The surface this binder covers is a broad patch rich in aromatic side chains, flanked by flexible loops and dotted with charge. It belongs to an ATPase from Bacteroidota, and the chain shown may be only one domain of that protein. The binder is a 67-residue minibinder whose two helices lie side by side across the patch. Both the structures and the effects on binding described here come from computer models, and no experiment has tested them.

Target sequence: MSEKNRGSLYQLTDPYSLFYLKFIKNSKASGQGAWLAQIDHPKWRAWSGYAYEYTCRYHIGNIKKHLGIAGVYTEVSAWRSGQQKTNAQIDLVIDRRDRIVHLCEIKFSQKIFAINKPYAEKLQNKLTAFRQETGTKKSLFITFITTFGLKKNQYSMRLVQSELDMAALFD

Starting binder: GRRRRDDDRAARLYAQLYILLMAVRPSYRMYRSDDDDDDEDEEVRERAKKIYKKAKKFAESLLAERR

Computed backbone of the complex, before any changes:
Amino acid sequence: MSEKNRGSLYQLTDPYSLFYLKFIKNSKASGQGAWLAQIDHPKWRAWSGYAYEYTCRYHIGNIKKHLGIAGVYTEVSAWRSGQQKTNAQIDLVIDRRDRIVHLCEIKFSQKIFAINKPYAEKLQNKLTAFRQETGTKKSLFITFITTFGLKKNQYSMRLVQSELDMAALFD
Amino acid sequence: GRRRRDDDRAARLYAQLYILLMAVRPSYRMYRSDDDDDDEDEEVRERAKKIYKKAKKFAESLLAERR
Repeated sequence: MSEKNRGSLYQLTDPYSLFYLKFIKNSKASGQGAWLAQIDHPKWRAWSGYAYEYTCRYHIGNIKKHLGIAGVYTEVSAWRSGQQKTNAQIDLVIDRRDRIVHLCEIKFSQKIFAINKPYAEKLQNKLTAFRQETGTKKSLFITFITTFGLKKNQYSMRLVQSELDMAALFD
Repeated sequence: GRRRRDDDRAARLYAQLYILLMAVRPSYRMYRSDDDDDDEDEEVRERAKKIYKKAKKFAESLLAERR
């Protein structure tokens, strides 16, 4: 199952052109740091998230290698719940023939990413929705792909089976 | 052909990645409100350097295969 509902703007224009239009074309500041001033701005975070998801999909071979499944047949997709009130979405699904599905969360974060309680509950809801709607009997592994790693805490230790950082994409 | 277009997309993708990596470099000071002695910030700096080096090497090898 694959669903893309992210908004047509990002699909019509490559991420570099979007970055140029959002941050460079209309900048009034002439210094090299003007767009860095916007690094925490919501539009920068939306763009960087899209670019990082695209980068991860391009490097799927390295992701599989890191997970130890380079020789395993997989089907790779994104997923969105078909039930409107659930509103669950999974950035990357790696469906393995050997009875495991990686439900991947892709996070471009400027810090080591930390799972908090509300986010842990959201992850549990995603697992429930995915199993219920797909009917899969496979084991579901929550897998994080972050920029700088995943902070170990009670939530990550309980919920997350695999993680990689951005360096793994370029091996 | 199709391969040439895919290579052009890859080059643009790595330019985007380069820009992303510049945004997370440890020399970003203008909006820093925290101390620069934070151990977590130093770990992030070291990881960012590693990521930048690997991503740059990959992008250079990709561009060297283009003629």

On the target, helix residues Tyr16, Phe19, Trp35, Trp44, Trp47 and Tyr58 form much of the greasy, aromatic ground under the binder's helix 1. Helix 2 faces the loop around Phe148 and a stretch running from Glu163 to Asp171, where acidic residues sit among greasy ones. Lys111 and Lys151 add positive charge nearby. Each round below changed several binder residues at once and was compared with the parent sequence, meaning the best design up to that point.

Round 1 combined L20A and Y28F on helix 1 with E40R on helix 2. Predicted affinity was lower, so the parent sequence stayed. In the parent, the binder's Leu20 sat against the target's Trp47, Ser48 and Phe108, Tyr28 only grazed Leu36, and Glu40 formed a salt bridge with Lys151. The model could not place the variant reliably, so its new contacts are unknown. Arginine at position 40 probably repels Lys151, since both are positive.

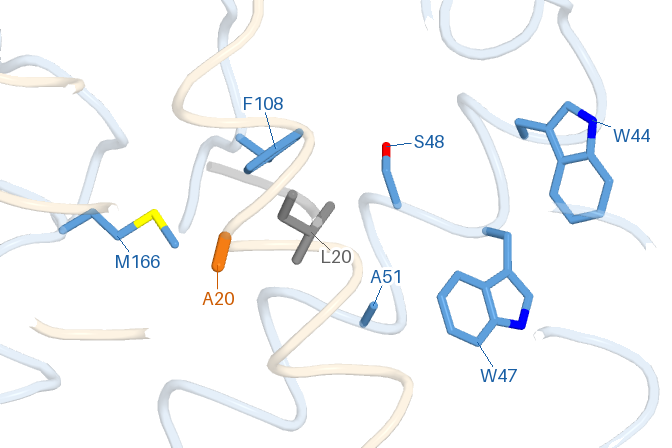
Close-up of L20A, with the old side chain in gray, the new one in orange and target residues including Trp47, Ser48 and Phe108 in blue. The close-ups each come from a single predicted structure, whose polar contacts are dashed; the description keeps to bonds found in a majority of the models.

Round 2 brought L13F and L20R on helix 1 together with K54E and A55L on helix 2. The predicted loss was large, and none of the four was kept. Leu13 had rested on the target's Tyr58 and Ala55 on Phe170, while Lys54 paired with Asp171. No dependable placement emerged for the variant. K54E likely hurt by setting a negative charge near the negative Asp171, though the other three changes may share the blame.

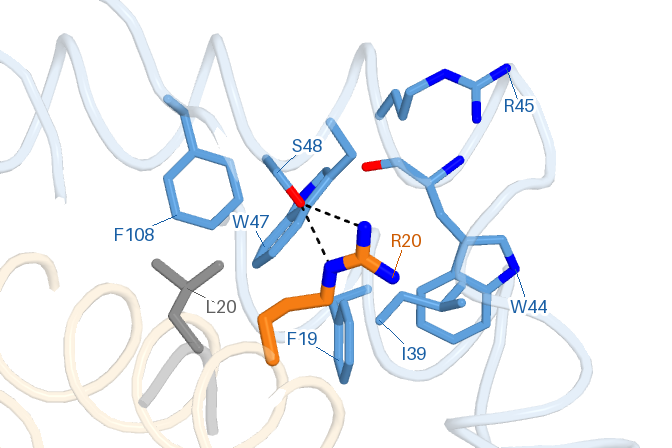
Close-up of L20R beside target residues Trp44, Trp47, Ser48 and Phe108.

Round 3 tested L20A again, this time with A23G, also on helix 1, and F58Q near the end of helix 2. The modelled interface deteriorated, and the parent sequence carried on unchanged. Ala23 had touched the target's Trp44, and the binder's Phe58 had covered His59 and Phe170. All three replacements offer less greasy surface, which probably suits this aromatic patch poorly, but the round cannot say which one mattered most.

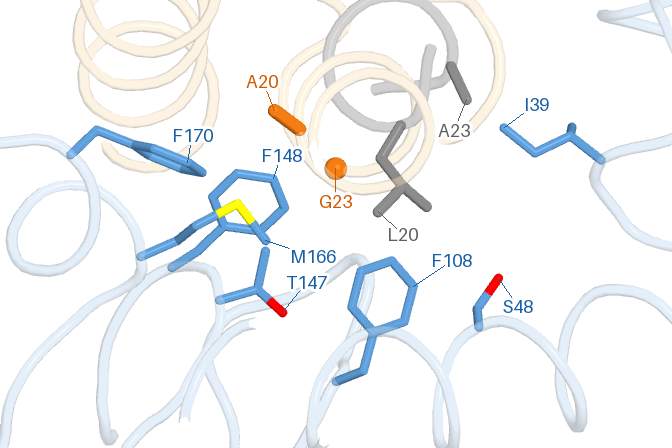
Close-up of L20A and A23G, with target residues Ser48, Phe108, Phe148 and Met166.

In round 4 the mutations were R9T and V24A on helix 1, and E43Q and A55R on helix 2. Predicted binding was greatly reduced, and all four were dropped. Val24 had nestled between the target's Phe108 and Phe148, Glu43 had lain against Ile112, and Arg9 had made only slight contact with Tyr54. The variant's position was too uncertain to read. Trimming Val24 to alanine probably gave up greasy contact with the two phenylalanines.

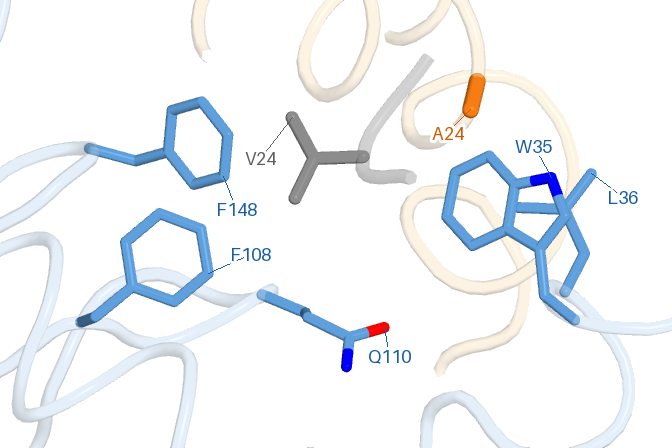
Close-up of V24A over the parent's pose, with target residues Phe108, Gln110 and Phe148.

Round 5 kept V24A in play and added L20S, one turn earlier on helix 1, and K54T on helix 2. The predicted effect was strongly negative, so the parent sequence held. Leu20 and Val24 both touched the target's Phe108, and Lys54 still had its salt bridge with Asp171. Again the model gave no trustworthy arrangement. Serine is small and polar, and so probably a weak substitute for leucine against Trp47 and Phe108.

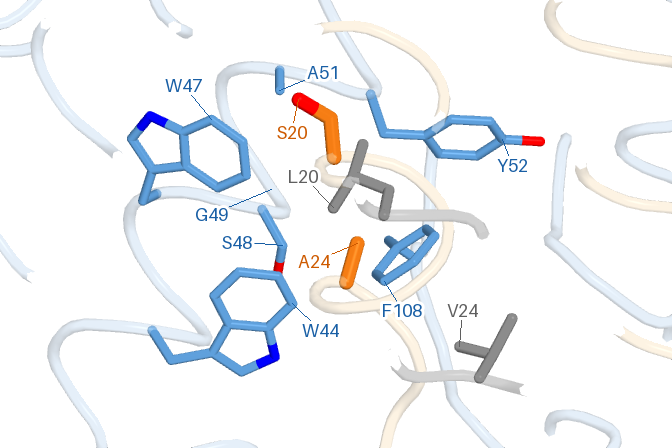
Close-up of L20S and V24A over the parent's pose, with target residues Trp47, Ser48 and Phe108.

Round 6 worked only on helix 2, with E40K, K54M and F58L. Predicted affinity was far lower, and the parent sequence did not change. Glu40 and Lys54 had each paired with an opposite charge on the target, Lys151 and Asp171 respectively, while Phe58 had packed on His59 and Phe170. E40K reverses one of those charges and K54M removes the other, a likely source of trouble. How much F58L contributed cannot be separated out.

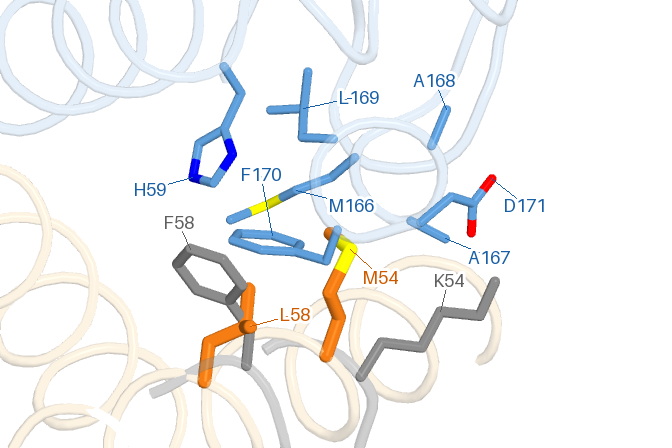
Close-up of K54M and F58L over the parent's pose, with target residues His59, Ala167, Phe170 and Asp171.

Round 7 put I19R, L20W and M22Q on helix 1 and E40D on helix 2. The outcome was a predicted loss, and nothing was carried forward. The binder's Ile19 had sat among the target's Tyr16, Phe19 and Trp35, with Met22 also touching Trp35. The model lost its grip on where the variant belongs. I19R probably cost the most obvious fit, since it brings a charge into an aromatic pocket, but it was never tried alone.

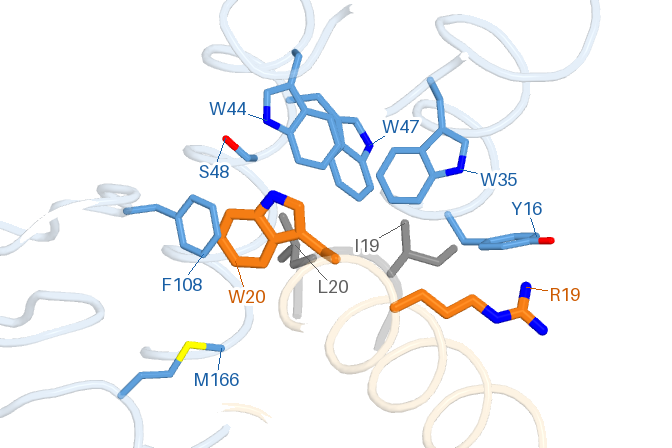
Close-up of I19R and L20W over the parent's pose, with target residues Tyr16, Trp35, Trp47 and Phe108.

Round 8 paired A15D and Y18N on helix 1 with I51A in the middle of helix 2. Predicted binding was greatly improved, and all three mutations passed into a new parent sequence. Neither Ala15 nor Tyr18 had made steady contact with the target. Asp15 now touched Tyr16, while Asn18 still touched nothing consistently. Ile51 had packed on Thr147, Phe148, Met166 and Ala167, whereas Ala51 met only Asp165 and Met166. Elsewhere, the binder's Leu20 reached the target's Tyr52, Val24 reached Gln110, and the side chain of Ser27 formed a hydrogen bond to the backbone of Gln110. Some contacts around Ile112 and Phe148 were lost. The smaller Ala51 may have let the helix settle differently, but the contacts alone do not account for so large a gain, and no single mutation can claim it.

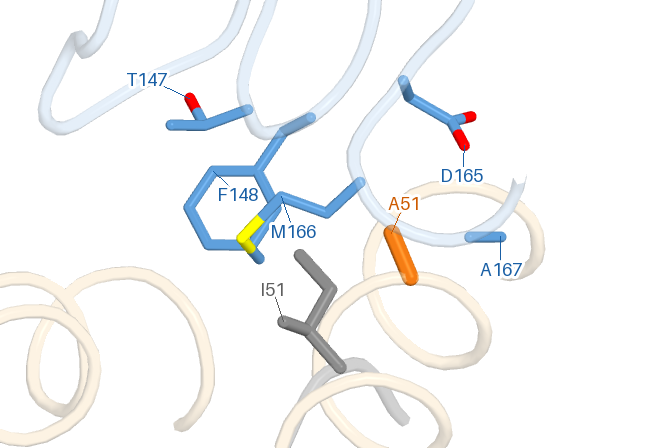
Close-up of I51A, with target residues Thr147, Phe148, Asp165, Met166 and Ala167.

Round 9 introduced L13F and Q16H on helix 1, plus E40I and A55V on helix 2. The modelled interface deteriorated badly, leaving the parent sequence as it was. In that parent, Gln16 lay against the target's Pro15 and formed hydrogen bonds to Thr55 and to the backbone of Ala51, while Ala55 touched Met166 and Phe170. No reliable pose came back. E40I probably hurt because an uncharged side chain cannot keep the salt bridge with Lys151.

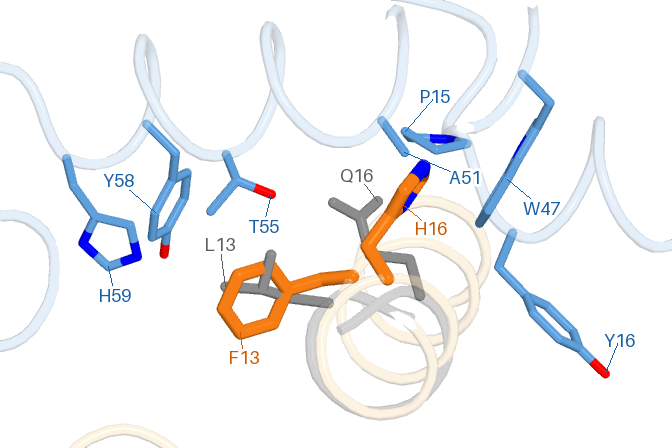
Close-up of L13F and Q16H over the parent's pose, with target residues Pro15, Ala51, Thr55 and Tyr58.

Round 10 changed M22V and A23S on helix 1, and R47K and A51L on helix 2. Predicted affinity was lower, and the parent sequence remained. This variant could be placed. Val22 kept Trp35 and added Gln32 and Leu36, and Ser23 held on to Trp44 and gained Trp35. Leu51 also gained greasy neighbors, including Phe148 and Phe170. Arg47, however, had formed salt bridges with the target's Glu163 and Asp165, and Lys47 instead bonded to the backbone of Phe148. Losing those charge pairs is a plausible reason for the decline, since most of the other new side chains gained contacts.

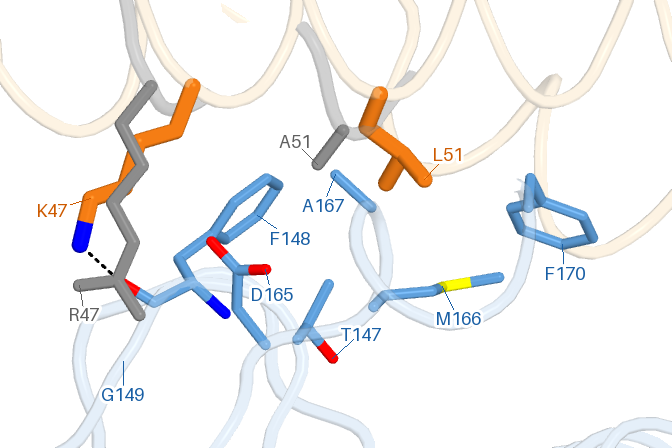
Close-up of R47K and A51L, with the old binder laid onto the new pose and target residues Phe148, Asp165, Met166 and Phe170.

Round 11 joined M22L on helix 1 to R47A, A48I and A55V on helix 2. The predicted effect was heavily negative, and the parent sequence was retained. Ala48 had rested on the target's Phe148, next to Arg47 with its two acidic partners. The model offered no convincing placement. R47A strips out the positive charge facing Glu163 and Asp165, which probably weakened the fit, although two small alanines also grew bulkier in the same round.

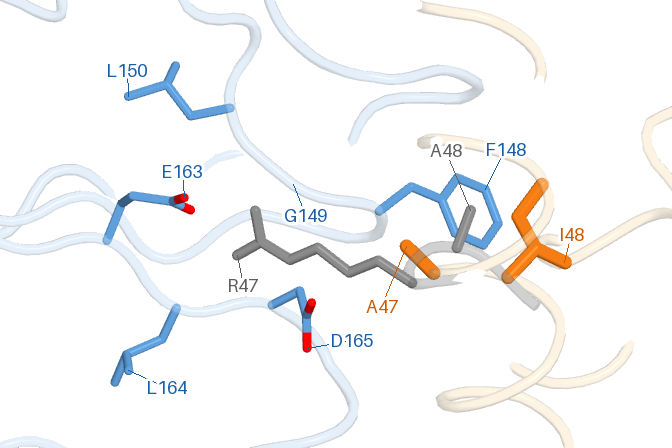
Close-up of R47A and A48I over the parent's pose, with target residues Phe148, Glu163 and Asp165.

Round 12 tried Q16L on helix 1 with E46S and F58E on helix 2. Predicted binding fell sharply, so all three were set aside. Glu46 had no steady contact with the target, which makes it a less likely culprit. Gln16 had its hydrogen bonds to Thr55 and the backbone of Ala51, and Phe58 covered His59 and Phe170. F58E likely hurt by putting a charged group where an aromatic ring had met another ring.

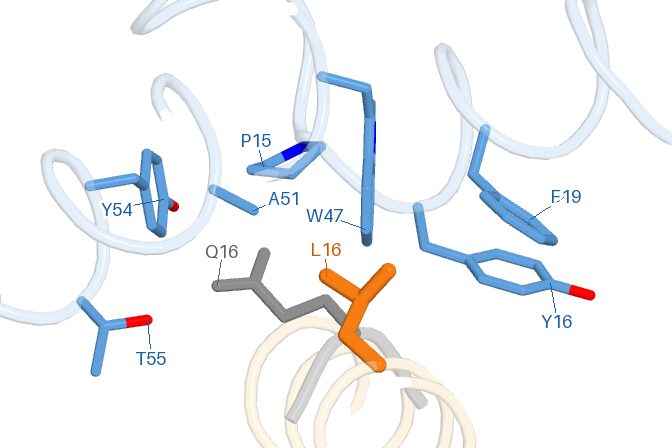
Close-up of Q16L over the parent's pose, with target residues Pro15, Ala51, Tyr54 and Thr55.

Round 13 gathered R12N, L20W and S27L on helix 1 with R47I on helix 2. The result was a large predicted loss, and the parent sequence stood. Arg12 had formed a salt bridge with the target's Asp14, and Arg47 had paired with Glu163 and Asp165. Leu20 sat in a greasy pocket that included Trp47, Tyr52 and Phe108, and Ser27 held the backbone of Gln110. Taking away two positive charges that faced acidic residues probably did harm, with L20W and S27L possibly adding to it.

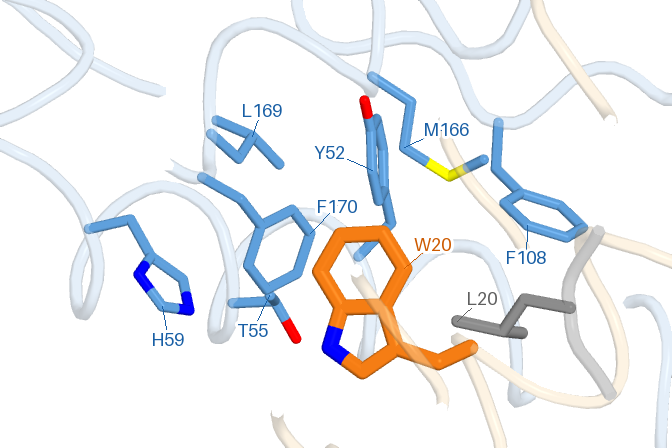
Close-up of L20W, with target residues Tyr52, Phe108, Met166 and Phe170.

Round 14 stayed on helix 1 with M22V, A23S, V24I and S33A. The modelled interface improved, and all four mutations joined the parent sequence. Val22 kept Trp35 and added Leu36, while Ser23 kept Trp44. Ile24 held the target's Phe108, Gln110 and Phe148 and also reached Met166. Position 33 touched nothing steadily before or after. The binder's Ser27 and Tyr52 both gained contact with the target's Phe148. Isoleucine is slightly larger and greasier than valine, so V24I may have helped, but the round does not isolate it. M22V and A23S had also appeared in round 10, so they are at least compatible with a better design when Arg47 and Ala51 are left alone.

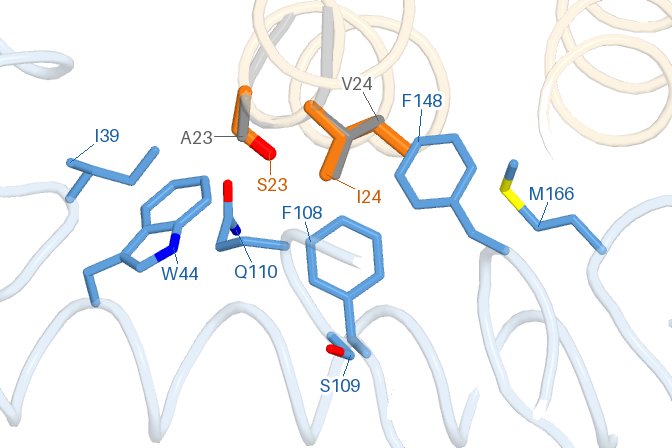
Close-up of A23S and V24I, with target residues Trp44, Phe108, Gln110, Phe148 and Met166.

Round 15 combined D7N and S23A on helix 1 with R47K and F58E on helix 2. Predicted affinity dropped steeply, and the parent sequence was kept. Asp7 had no steady contact to lose, and Ser23 had simply rested on the target's Trp44. The greater risk probably lay in F58E, which again placed a charge against Phe170. R47K also disturbed the residue that pairs with Glu163 and Asp165. The variant had no clear pose to check this against.

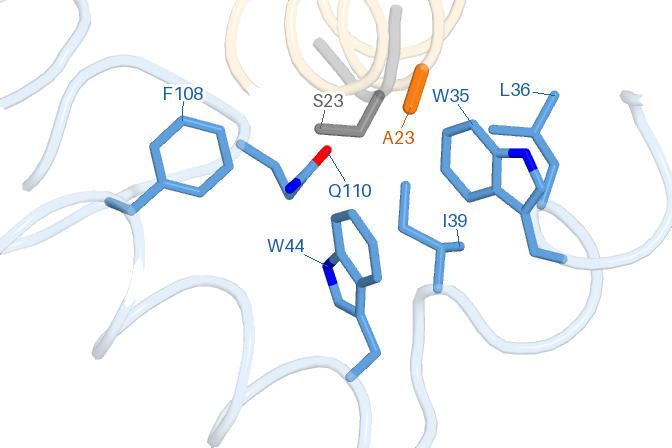
Close-up of S23A over the parent's pose, with target residues Trp35, Trp44, Phe108 and Gln110.

Round 16 made R12H, I19Y and M30Q on helix 1 and A51Y on helix 2. The predicted effect was strongly negative, and none of the mutations survived. Ile19 was by now surrounded by the target's Tyr16, Phe19, Trp35, Trp44 and Trp47. Met30 lay on Lys111, Arg12 made only light contact around Asp14, and Ala51 touched Asp165 and Met166. The model gave no settled placement. Tyrosine is much larger than alanine, so A51Y probably crowded a tight spot.

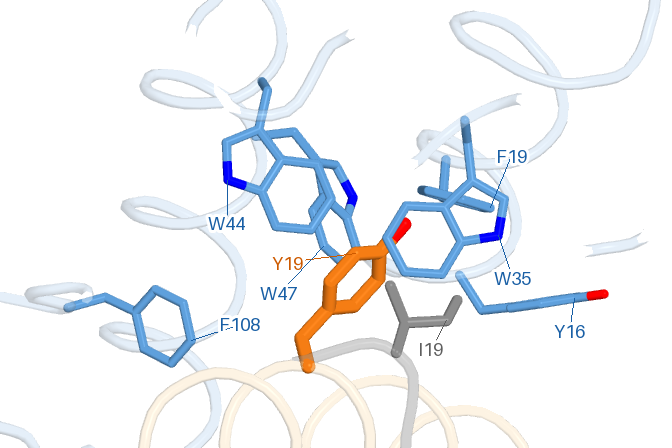
Close-up of I19Y over the parent's pose, with target residues Tyr16, Phe19, Trp35, Trp44 and Trp47.

Round 17 tested Q16L, P26A and R29E, all on helix 1. Predicted binding was greatly reduced, and the parent sequence was unchanged. Pro26 and Arg29 had no steady contact with the target, and their replacements had none either. Leu16 gave up Pro15 and the hydrogen bond to Thr55, and packed on Tyr50, Ala51 and Tyr54 instead. The whole binder shifted, costing Ile19 its contact with Trp35 and Leu21 its contact with Met166. Leucine's side chain cannot form the hydrogen bond that glutamine made, which probably contributed.

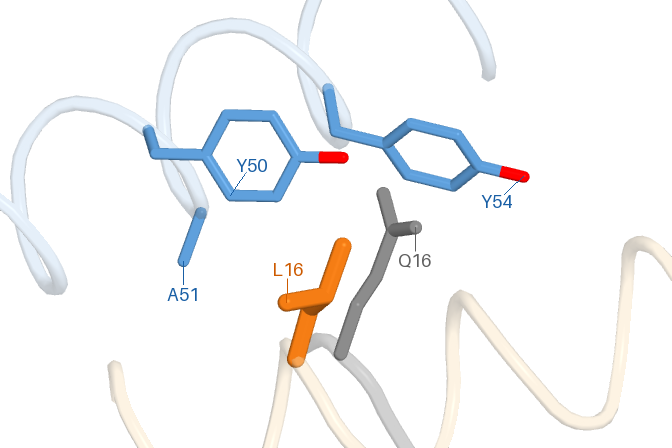
Close-up of Q16L, with the old binder laid onto the new pose and target residues Tyr50, Ala51 and Tyr54.

Round 18 set S23K on helix 1 alongside R47K, A51L and F58E on helix 2. The modelled interface deteriorated severely, and the parent sequence carried on. Ser23 had touched the target's Trp44, and the three helix 2 residues had covered the stretch from Glu163 to Phe170 along with His59. The new arrangement could not be read. S23K probably added to the damage by placing a long, charged side chain close to a tryptophan, but the three helix 2 changes had all featured in earlier losses.

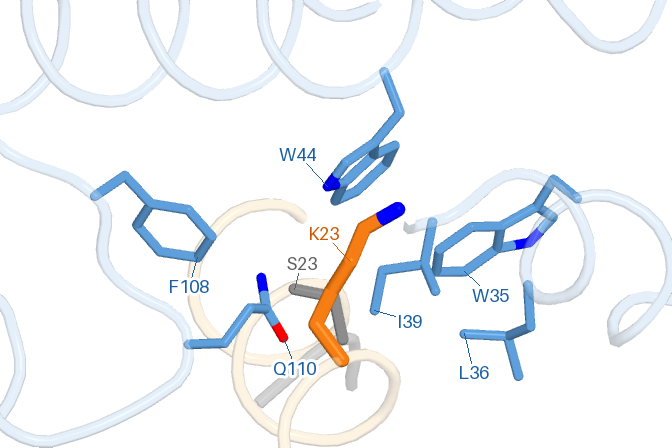
Close-up of S23K over the parent's pose, with target residues Trp35, Leu36, Trp44 and Phe108.

Round 19 consisted of R12F, L13Q and Y31F on helix 1 and Y52A on helix 2. Predicted affinity was far lower, and all four were discarded. Leu13 had rested on the target's Tyr58. The binder's Tyr31 had packed on Ile112 and Phe148 while its side chain bonded to the backbone of Ile112, and the binder's Tyr52 had also covered Phe148. Phenylalanine lacks the hydroxyl group of tyrosine, so Y31F probably lost that hydrogen bond. The other changes may have mattered as much.

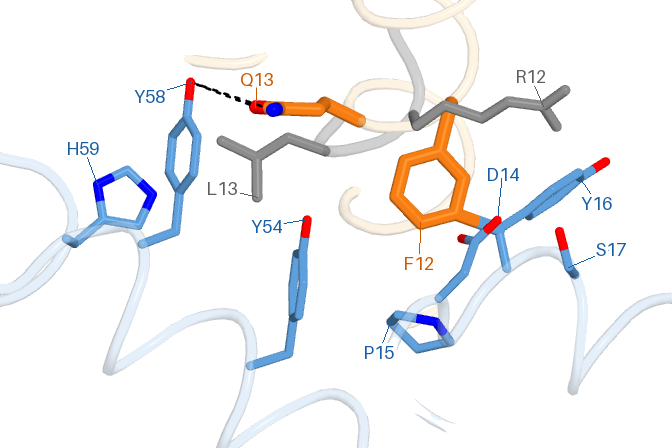
Close-up of R12F and L13Q, with target residues Asp14, Tyr16, Tyr54 and Tyr58.

The best design overall was therefore the parent sequence from round 14. It carries A15D, Y18N, M22V, A23S, V24I, S33A and I51A, and its predicted affinity is far higher than that of the starting binder.

Final design: GRRRRDDDRAARLYDQLNILLVSIRPSYRMYRADDDDDDEDEEVRERAKKAYKKAKKFAESLLAERR

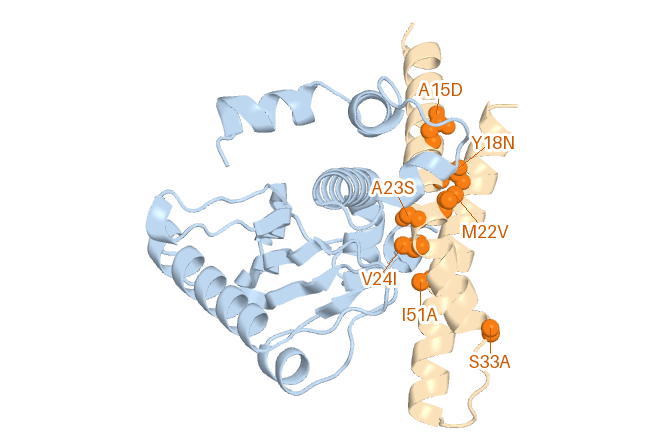
The whole final complex, with the target in pale blue, the binder in pale orange and the side chains that differ from the start shown as orange spheres.

What does this target want from a binder? The predictions favor a greasy ridge along helix 1. Leu13 covers the target's Tyr58, Ile19 fills the pocket of tyrosine, phenylalanine and tryptophan, and Leu20 sits by Trp47 and Phe108. Every replacement tried at these three positions, whether smaller, polar, charged or aromatic, came in a losing round. Position 24 appears to want a branched, greasy side chain: isoleucine was part of a gain, while alanine appeared only in losses. Position 23 seems to call for something small, as alanine and serine both occur in successful parents, while glycine and lysine appeared only in losses.

Polar contacts deserve the same care. The predictions favor keeping Gln16 near Thr55, Ser27 at the backbone of Gln110 and Tyr31 at the backbone of Ile112. On helix 2, Arg47 faces Glu163 and Asp165, and lysine, alanine and isoleucine there all belonged to losing rounds. Lys54 suits the ground near Asp171. Glu40 paired with Lys151 in the earlier designs, though that contact is not seen in the final one, so its importance is less certain.

Further along helix 2, position 51 looks best kept small, with alanine in the gain and leucine or tyrosine only in losses. Ala55 also resisted every larger side chain tried, and Phe58 appears to need its aromatic ring against His59 and Phe170. The things to avoid are negative charge near Asp171, positive charge near Lys151, charged groups in the aromatic pocket and extra bulk at positions 51 and 55. Because the mutations always came in groups, these are patterns to test one at a time, not settled rules.